# Nanobody substitutions against an Octadecabacter DUF1127 protein

Target, a DUF1127 family protein from Octadecabacter: MTTLTATFFSGTSLRSRFETFRAQLDEKVAKRKIYQTTLKELEQCSARDLQDLGIAPSSIQQIAHEAAYGA

Starting nanobody (both chains numbered sequentially): QVQLQESGGGLVQPGGSLRLSCAASGSILIILLLGWYRQAPGKQREQVATINIEGSTKYADSVKGRFTISRDNAKNTVYLQMNSLKPEDTAVYYCNAKYLSGSARLQESWGQGTQVTVSS

This is the structural model for those sequences.
Amino acid sequence: MTTLTATFFSGTSLRSRFETFRAQLDEKVAKRKIYQTTLKELEQCSARDLQDLGIAPSSIQQIAHEAAYGA
Amino acid sequence: QVQLQESGGGLVQPGGSLRLSCAASGSILIILLLGWYRQAPGKQREQVATINIEGSTKYADSVKGRFTISRDNAKNTVYLQMNSLKPEDTAVYYCNAKYLSGSARLQESWGQGTQVTVSS
């Protein structure tokens, strides 16, 4: 759990740092949700579906990771 | 939804060349498979070429050695270089994408098609 111990710094500076931290946390949560949803979607594909896409079943986790965290 | 826009079709003489382009736009996480399909009048749509996320390609036997599919991942664009064109290549060419949308749903989109006519 992150501690909010910086309350005694400049109000504008403290607010900016806190908003930056919150934005970073929100981004991590959103990306993890994308990863989990992508993984679930690909895991529901049949072996035939994956073959038609040219995707090895062992690559599903890598593809989900790329979808969530890559560009 | 994802929109696919083809370009590059036209009229060409036998033995000529054309380069088709297809640009994907919209909410895309990742494109898994891109392809070109064609449909001649009175015939069923057939697969011409595909390229997957790893860059592996597949071609219809009738176009092997003459057509080359490629992709530009930075632009979400797929190309079909068509060389040594024959009258039997005359068809409407469609771009197809199988992709994960911005909501991580597996979806498929088709372009509107571009006419390729090969005639003497």

All structures and binding outcomes here are computed predictions, with no experimental measurements behind them.

1. Against the target, changing the binder's asparagine 52 to methionine, lysine 98 to tryptophan, leucine 100 to asparagine and leucine 106 to lysine makes for a far worse predicted binder. Originally, Asn52 hydrogen-bonds to the backbone of target Gly54, while Lys98, Leu100 and Leu106 rest against target Leu53, Thr38 and Glu41, respectively. Leu106 also hydrogen-bonds to Glu41 through its backbone. The variant has no reliable bound structure, so no single substitution can be blamed. The starting design remains the incumbent.

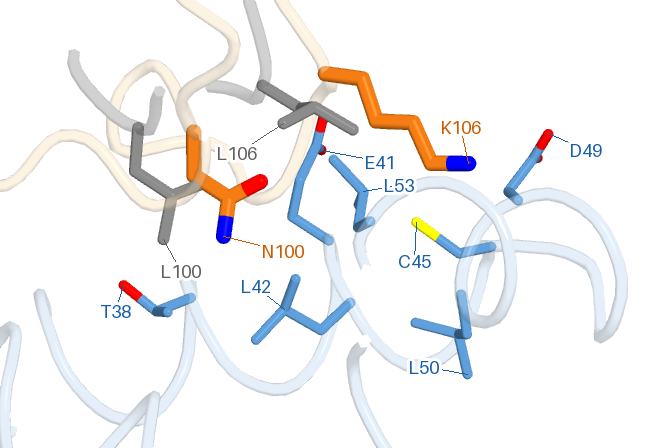
Leucine 106 to lysine and leucine 100 to asparagine, overlaid on the earlier pose near target Thr38, Glu41 and Leu53, with old side chains gray, new ones orange and target residues blue. Each close-up shows one of several predicted models, with close polar atoms joined by dashes; a bond that most other predictions lack is treated as absent in the text.

2. Changing leucine 32 to tyrosine, isoleucine 53 to valine, arginine 105 to glycine and leucine 106 to glycine greatly weakens predicted binding. In the incumbent, binder Leu32 meets target Leu53 and Ile55, binder Ile53 meets target Ile63, and binder Arg105 grazes target Glu41. The variant cannot be placed with confidence. Altered hydrophobic packing and a looser, glycine-rich CDR3 loop are both possible causes.

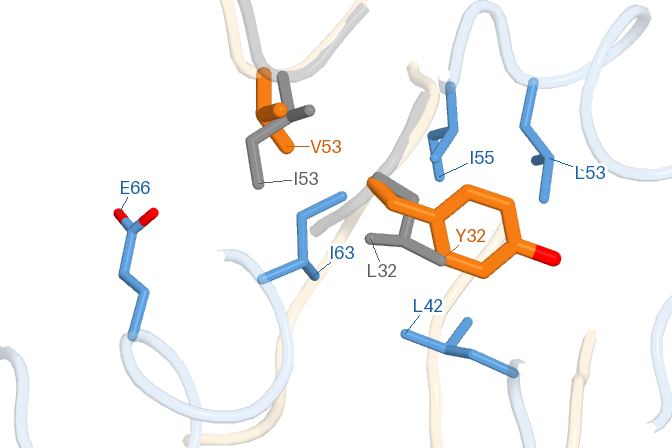
Leucine 32 to tyrosine and isoleucine 53 to valine, overlaid on the earlier pose near target Leu53, Ile55 and Ile63.

3. Against the incumbent, the lysine 98 to glutamate variant loses on predicted affinity. Both side chains touch target Leu53, and binder Asn52 even gains a hydrogen bond to that residue's backbone. The contacts do not explain the loss, although a negative charge may be unwelcome near a target segment carrying Asp49 and Asp52.

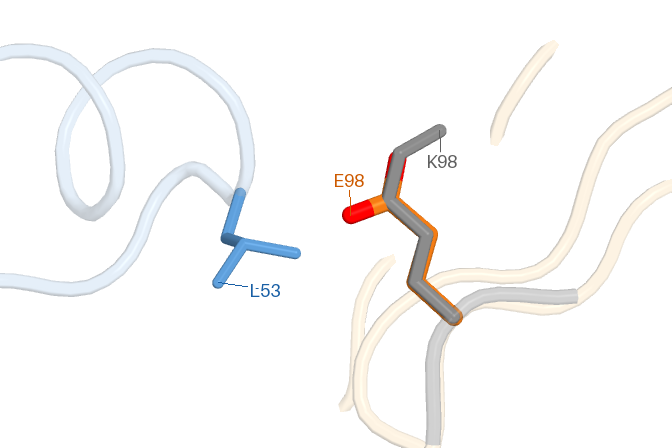
Lysine 98 to glutamate, beside target Leu53.

4. Changing alanine 104 to histidine is expected to lower binding. The alanine fits against target Thr37 and Thr38, whereas histidine reaches only Thr37. Some contacts form elsewhere, but the CDR1 loop gives up several: binder Leu29 with target Ala67, binder Ile30 with target Glu66, and binder Leu32 with target Ile55. The larger ring probably shifts how the whole nanobody sits.

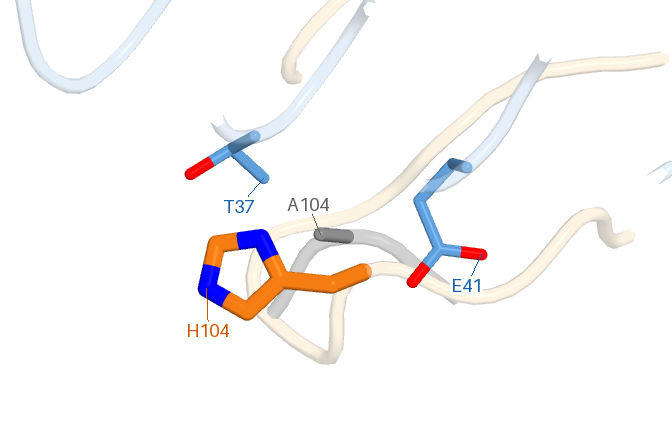
Alanine 104 to histidine near target Thr37 and Glu41, with the old binder overlaid on the new pose.

5. Changing leucine 32 to isoleucine makes for a worse predicted binder. The leucine spans target Leu53 and Ile55, but isoleucine retains only Ile55. The two side chains are equal in size and similarly hydrophobic, which suggests that shape matters here: isoleucine branches closer to the backbone.

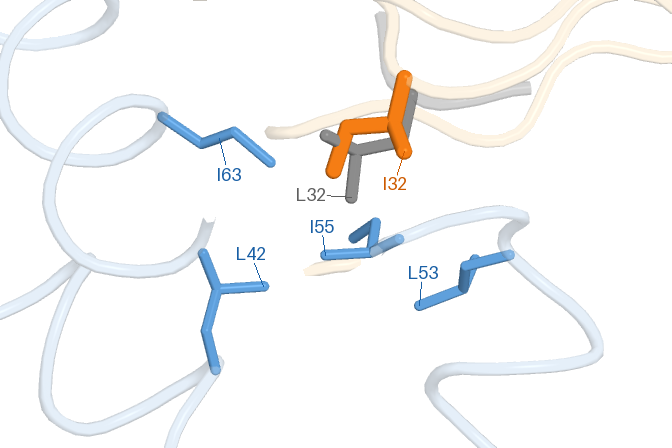
Leucine 32 to isoleucine, among target Leu42, Leu53, Ile55 and Ile63.

6. Changing leucine 33 to lysine improves predicted binding. The leucine only lies against target Leu53. Lysine keeps that contact and adds a hydrogen bond to the backbone of target Asp52, a plausible benefit of a long carbon chain ending in a donor group. Binder Asn52 also gains a hydrogen bond to the backbone of target Leu53, and binder Ile53 now reaches target Ile55. This variant becomes the incumbent, carrying Lys33 forward.

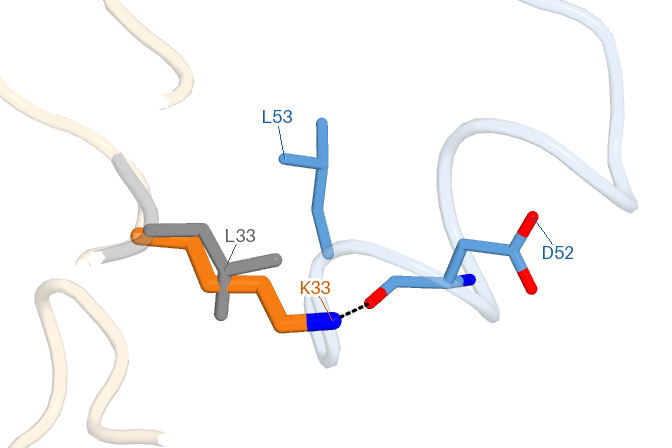
Leucine 33 to lysine, beside target Asp52 and Leu53.

7. Against the new incumbent, the leucine 32 to isoleucine variant loses on computed affinity. This time isoleucine keeps target Leu53 and releases Ile55. Binder Leu106 picks up target Leu53, but binder Leu29 leaves target Ala67, and the new contacts of binder Asn52 and Ile53 disappear. In both backgrounds, isoleucine covers only one of leucine's two partners.

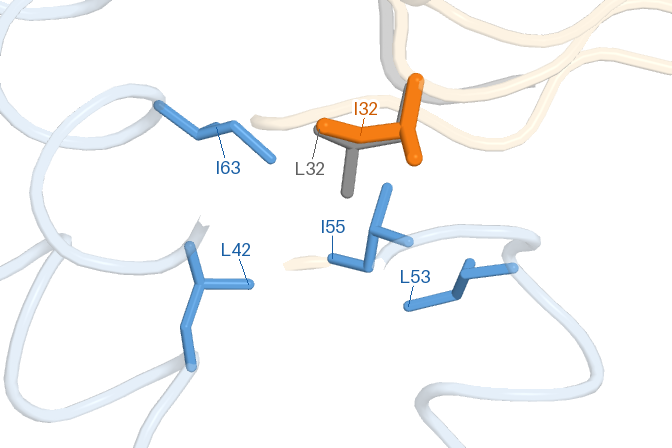
Leucine 32 to isoleucine in the Lys33 background, among target Leu42, Leu53, Ile55 and Ile63.

8. Changing leucine 32 to methionine is predicted to lower binding. Methionine holds target Leu53 but trades Ile55 for Ile63. Its flexible, unbranched chain apparently suits this hydrophobic patch less well than leucine's forked tip.

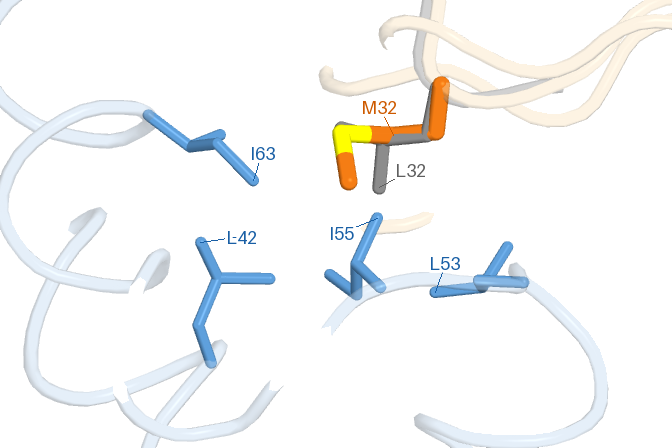
Leucine 32 to methionine, among target Leu42, Leu53, Ile55 and Ile63.

9. Changing leucine 29 to phenylalanine, leucine 32 to phenylalanine, glutamate 54 to arginine and leucine 106 to histidine makes for a far worse predicted binder. In the incumbent, binder Leu29 contacts target Ile34 and Ala67, and binder Glu54 hydrogen-bonds to target Ser59. No dependable pose emerges for the variant. Rings in place of three interface leucines may crowd the surface, but their effects cannot be separated from the charge reversal.

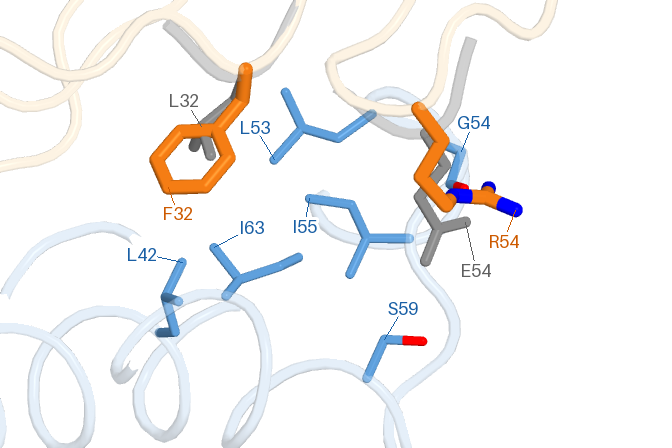
Glutamate 54 to arginine and leucine 32 to phenylalanine, overlaid on the earlier pose near target Leu53, Ile55, Ser59 and Ile63.

10. Changing lysine 98 to methionine weakens predicted binding. Methionine preserves the contact with target Leu53, although binder Ile53 loses target Ile55. Because methionine resembles lysine without the charge, the result suggests that the positive group contributes.

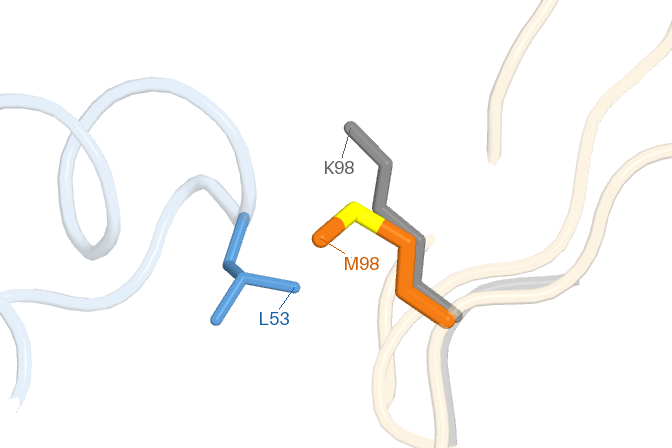
Lysine 98 to methionine, beside target Leu53.

11. The lysine 98 to isoleucine variant loses to the incumbent on predicted affinity. It too touches target Leu53, so the contacts offer no explanation. Glutamate, methionine and isoleucine all fall short of lysine, consistent with a preference for positive charge, although no salt bridge is seen here.

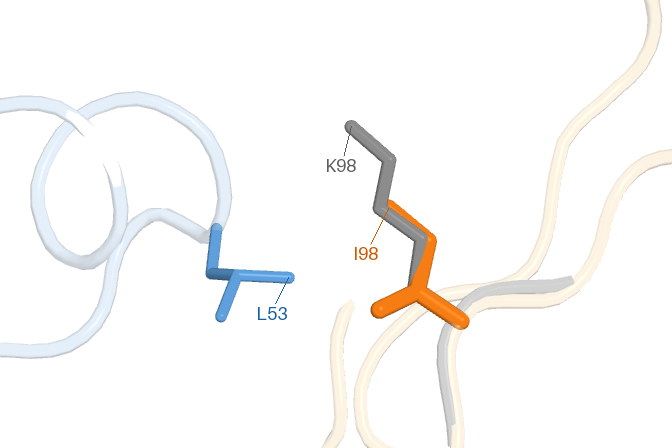
Lysine 98 to isoleucine, beside target Leu53.

12. Changing isoleucine 30 to tyrosine, isoleucine 53 to tryptophan, glutamate 54 to aspartate and lysine 98 to arginine is expected to raise binding. Binder Tyr30 keeps target Glu66 and Ala67, adds Ile63 and hydrogen-bonds to Glu66. Binder Trp53 exchanges target Ile55 for Ser59 and Gln62 while retaining Ile63, which binder Leu32 now also reaches. Binder Arg98 preserves the positive charge and the contact with target Leu53.

There are costs: binder Asp54 has no lasting contact, binder Asn52 loses both hydrogen bonds to the target backbone, and binder Leu100 leaves target Thr38. Broad aromatic coverage of the target helix may outweigh these losses, but this variant isolates no single substitution. All four pass into the new incumbent.

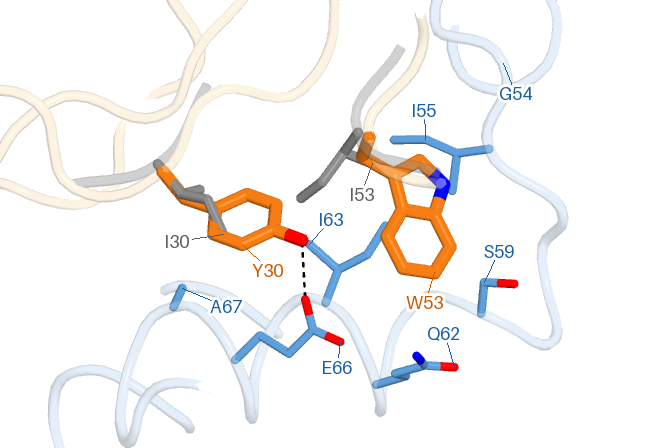
Isoleucine 53 to tryptophan and isoleucine 30 to tyrosine, near target Ser59, Gln62, Ile63, Glu66 and Ala67.

13. Changing leucine 106 to asparagine makes for a far worse predicted binder. The leucine lies against target Glu41 and Leu53 and hydrogen-bonds to Glu41 through its backbone. Asparagine only brushes target Cys45, Asp49 and Leu53. Binder Leu100 and Gly102 pick up target Glu41, but binder Leu29, Leu32 and Lys33 each lose a contact. A hydrophobic side chain here probably anchors CDR3 and steadies the wider interface.

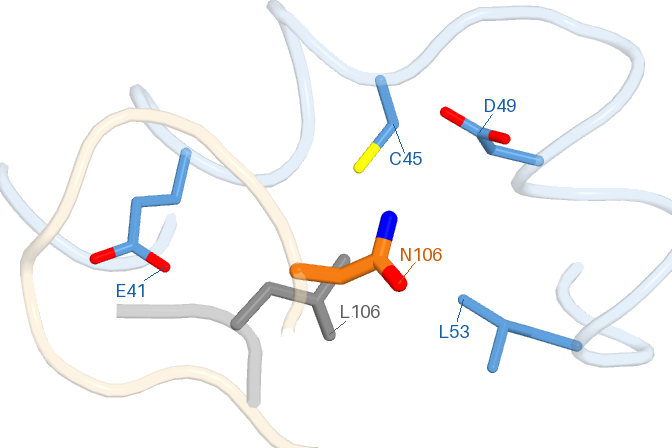
Leucine 106 to asparagine, near target Glu41, Cys45, Asp49 and Leu53.

14. Changing tryptophan 53 to valine weakens predicted binding. The tryptophan covers target Ser59, Gln62 and Ile63, whereas valine makes no persistent contact, and binder Leu32 also loses target Ile63. Valine is probably too short to reach the helix. This supports a role for Trp53 in the incumbent, without directly comparing it with the original isoleucine.

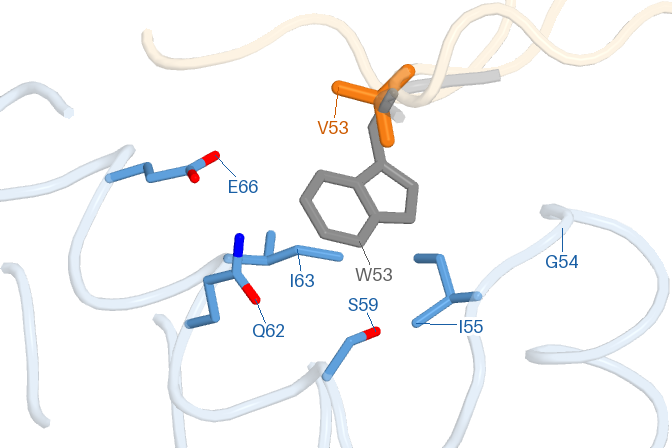
Tryptophan 53 to valine, near target Ser59, Gln62 and Ile63.

15. Against the incumbent, the variant with leucine 32 to methionine, arginine 98 to isoleucine, alanine 104 to serine and arginine 105 to threonine loses heavily on predicted affinity. Binder Met32 drops target Leu53, which binder Ile98 still touches. Binder Ser104 adds packing and a hydrogen bond with target Thr38, but binder Thr105 cannot keep the salt bridge that Arg105 forms with target Glu41 in the incumbent. Met32 and Ile98 were each unfavorable alone, and the lost salt bridge may add to the cost.

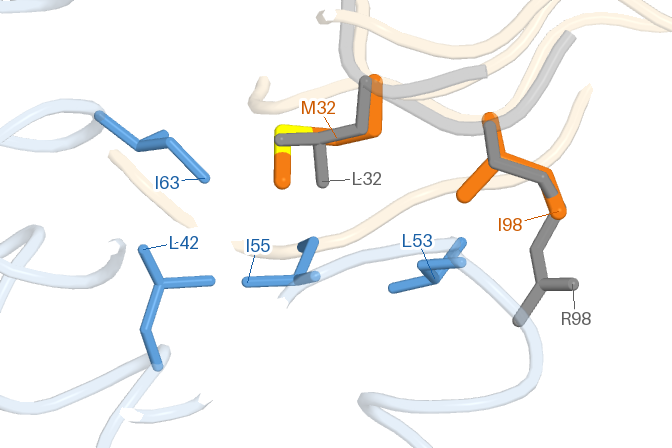
Leucine 32 to methionine and arginine 98 to isoleucine, near target Leu42, Leu53, Ile55 and Ile63.

16. Changing leucine 29 to isoleucine, leucine 32 to glycine, asparagine 52 to histidine and alanine 104 to glycine is expected to lower binding sharply. No trustworthy complex is obtained. The glycines remove the side chains through which binder Leu32 meets target Leu53, Ile55 and Ile63 and binder Ala104 meets target Thr37. That is a plausible cause, although the other two substitutions may contribute.

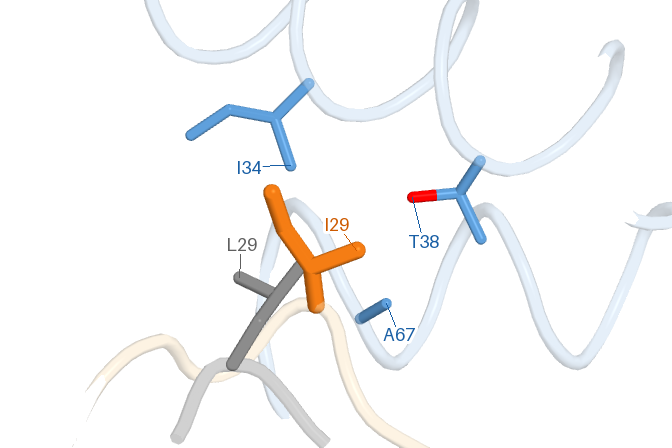
Leucine 29 to isoleucine, near target Ile34, Thr38 and Ala67.

The best design is variant 12, which carries Tyr30, Lys33, Trp53, Asp54 and Arg98. It has a confidently modelled interface and is predicted to bind far better than the starting nanobody.

Final sequence: QVQLQESGGGLVQPGGSLRLSCAASGSILYILKLGWYRQAPGKQREQVATINWDGSTKYADSVKGRFTISRDNAKNTVYLQMNSLKPEDTAVYYCNARYLSGSARLQESWGQGTQVTVSS

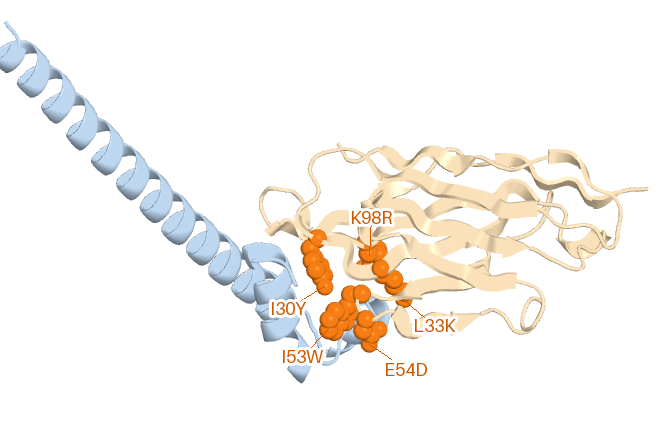
The final complex, with the target pale blue, the binder pale orange and side chains that differ from the start shown as orange spheres.

The predictions favor hydrophobic coverage of target Leu53, Ile55 and Ile63, with polar contacts around it. On the binder, they favor leucine at 32 and 106, lysine at 33 to reach the backbone of target Asp52, a positive residue at 98, and a large side chain such as tryptophan at 53. Binder Tyr30 bonding to target Glu66, binder Arg105 pairing with target Glu41, and binder Leu29 against target Ile34 and Ala67 belong to the best interface, although none is tested alone. The predictions disfavor isoleucine or methionine at binder position 32, valine at 53, loss of positive charge at 98, histidine in place of the small alanine at 104, and asparagine at 106.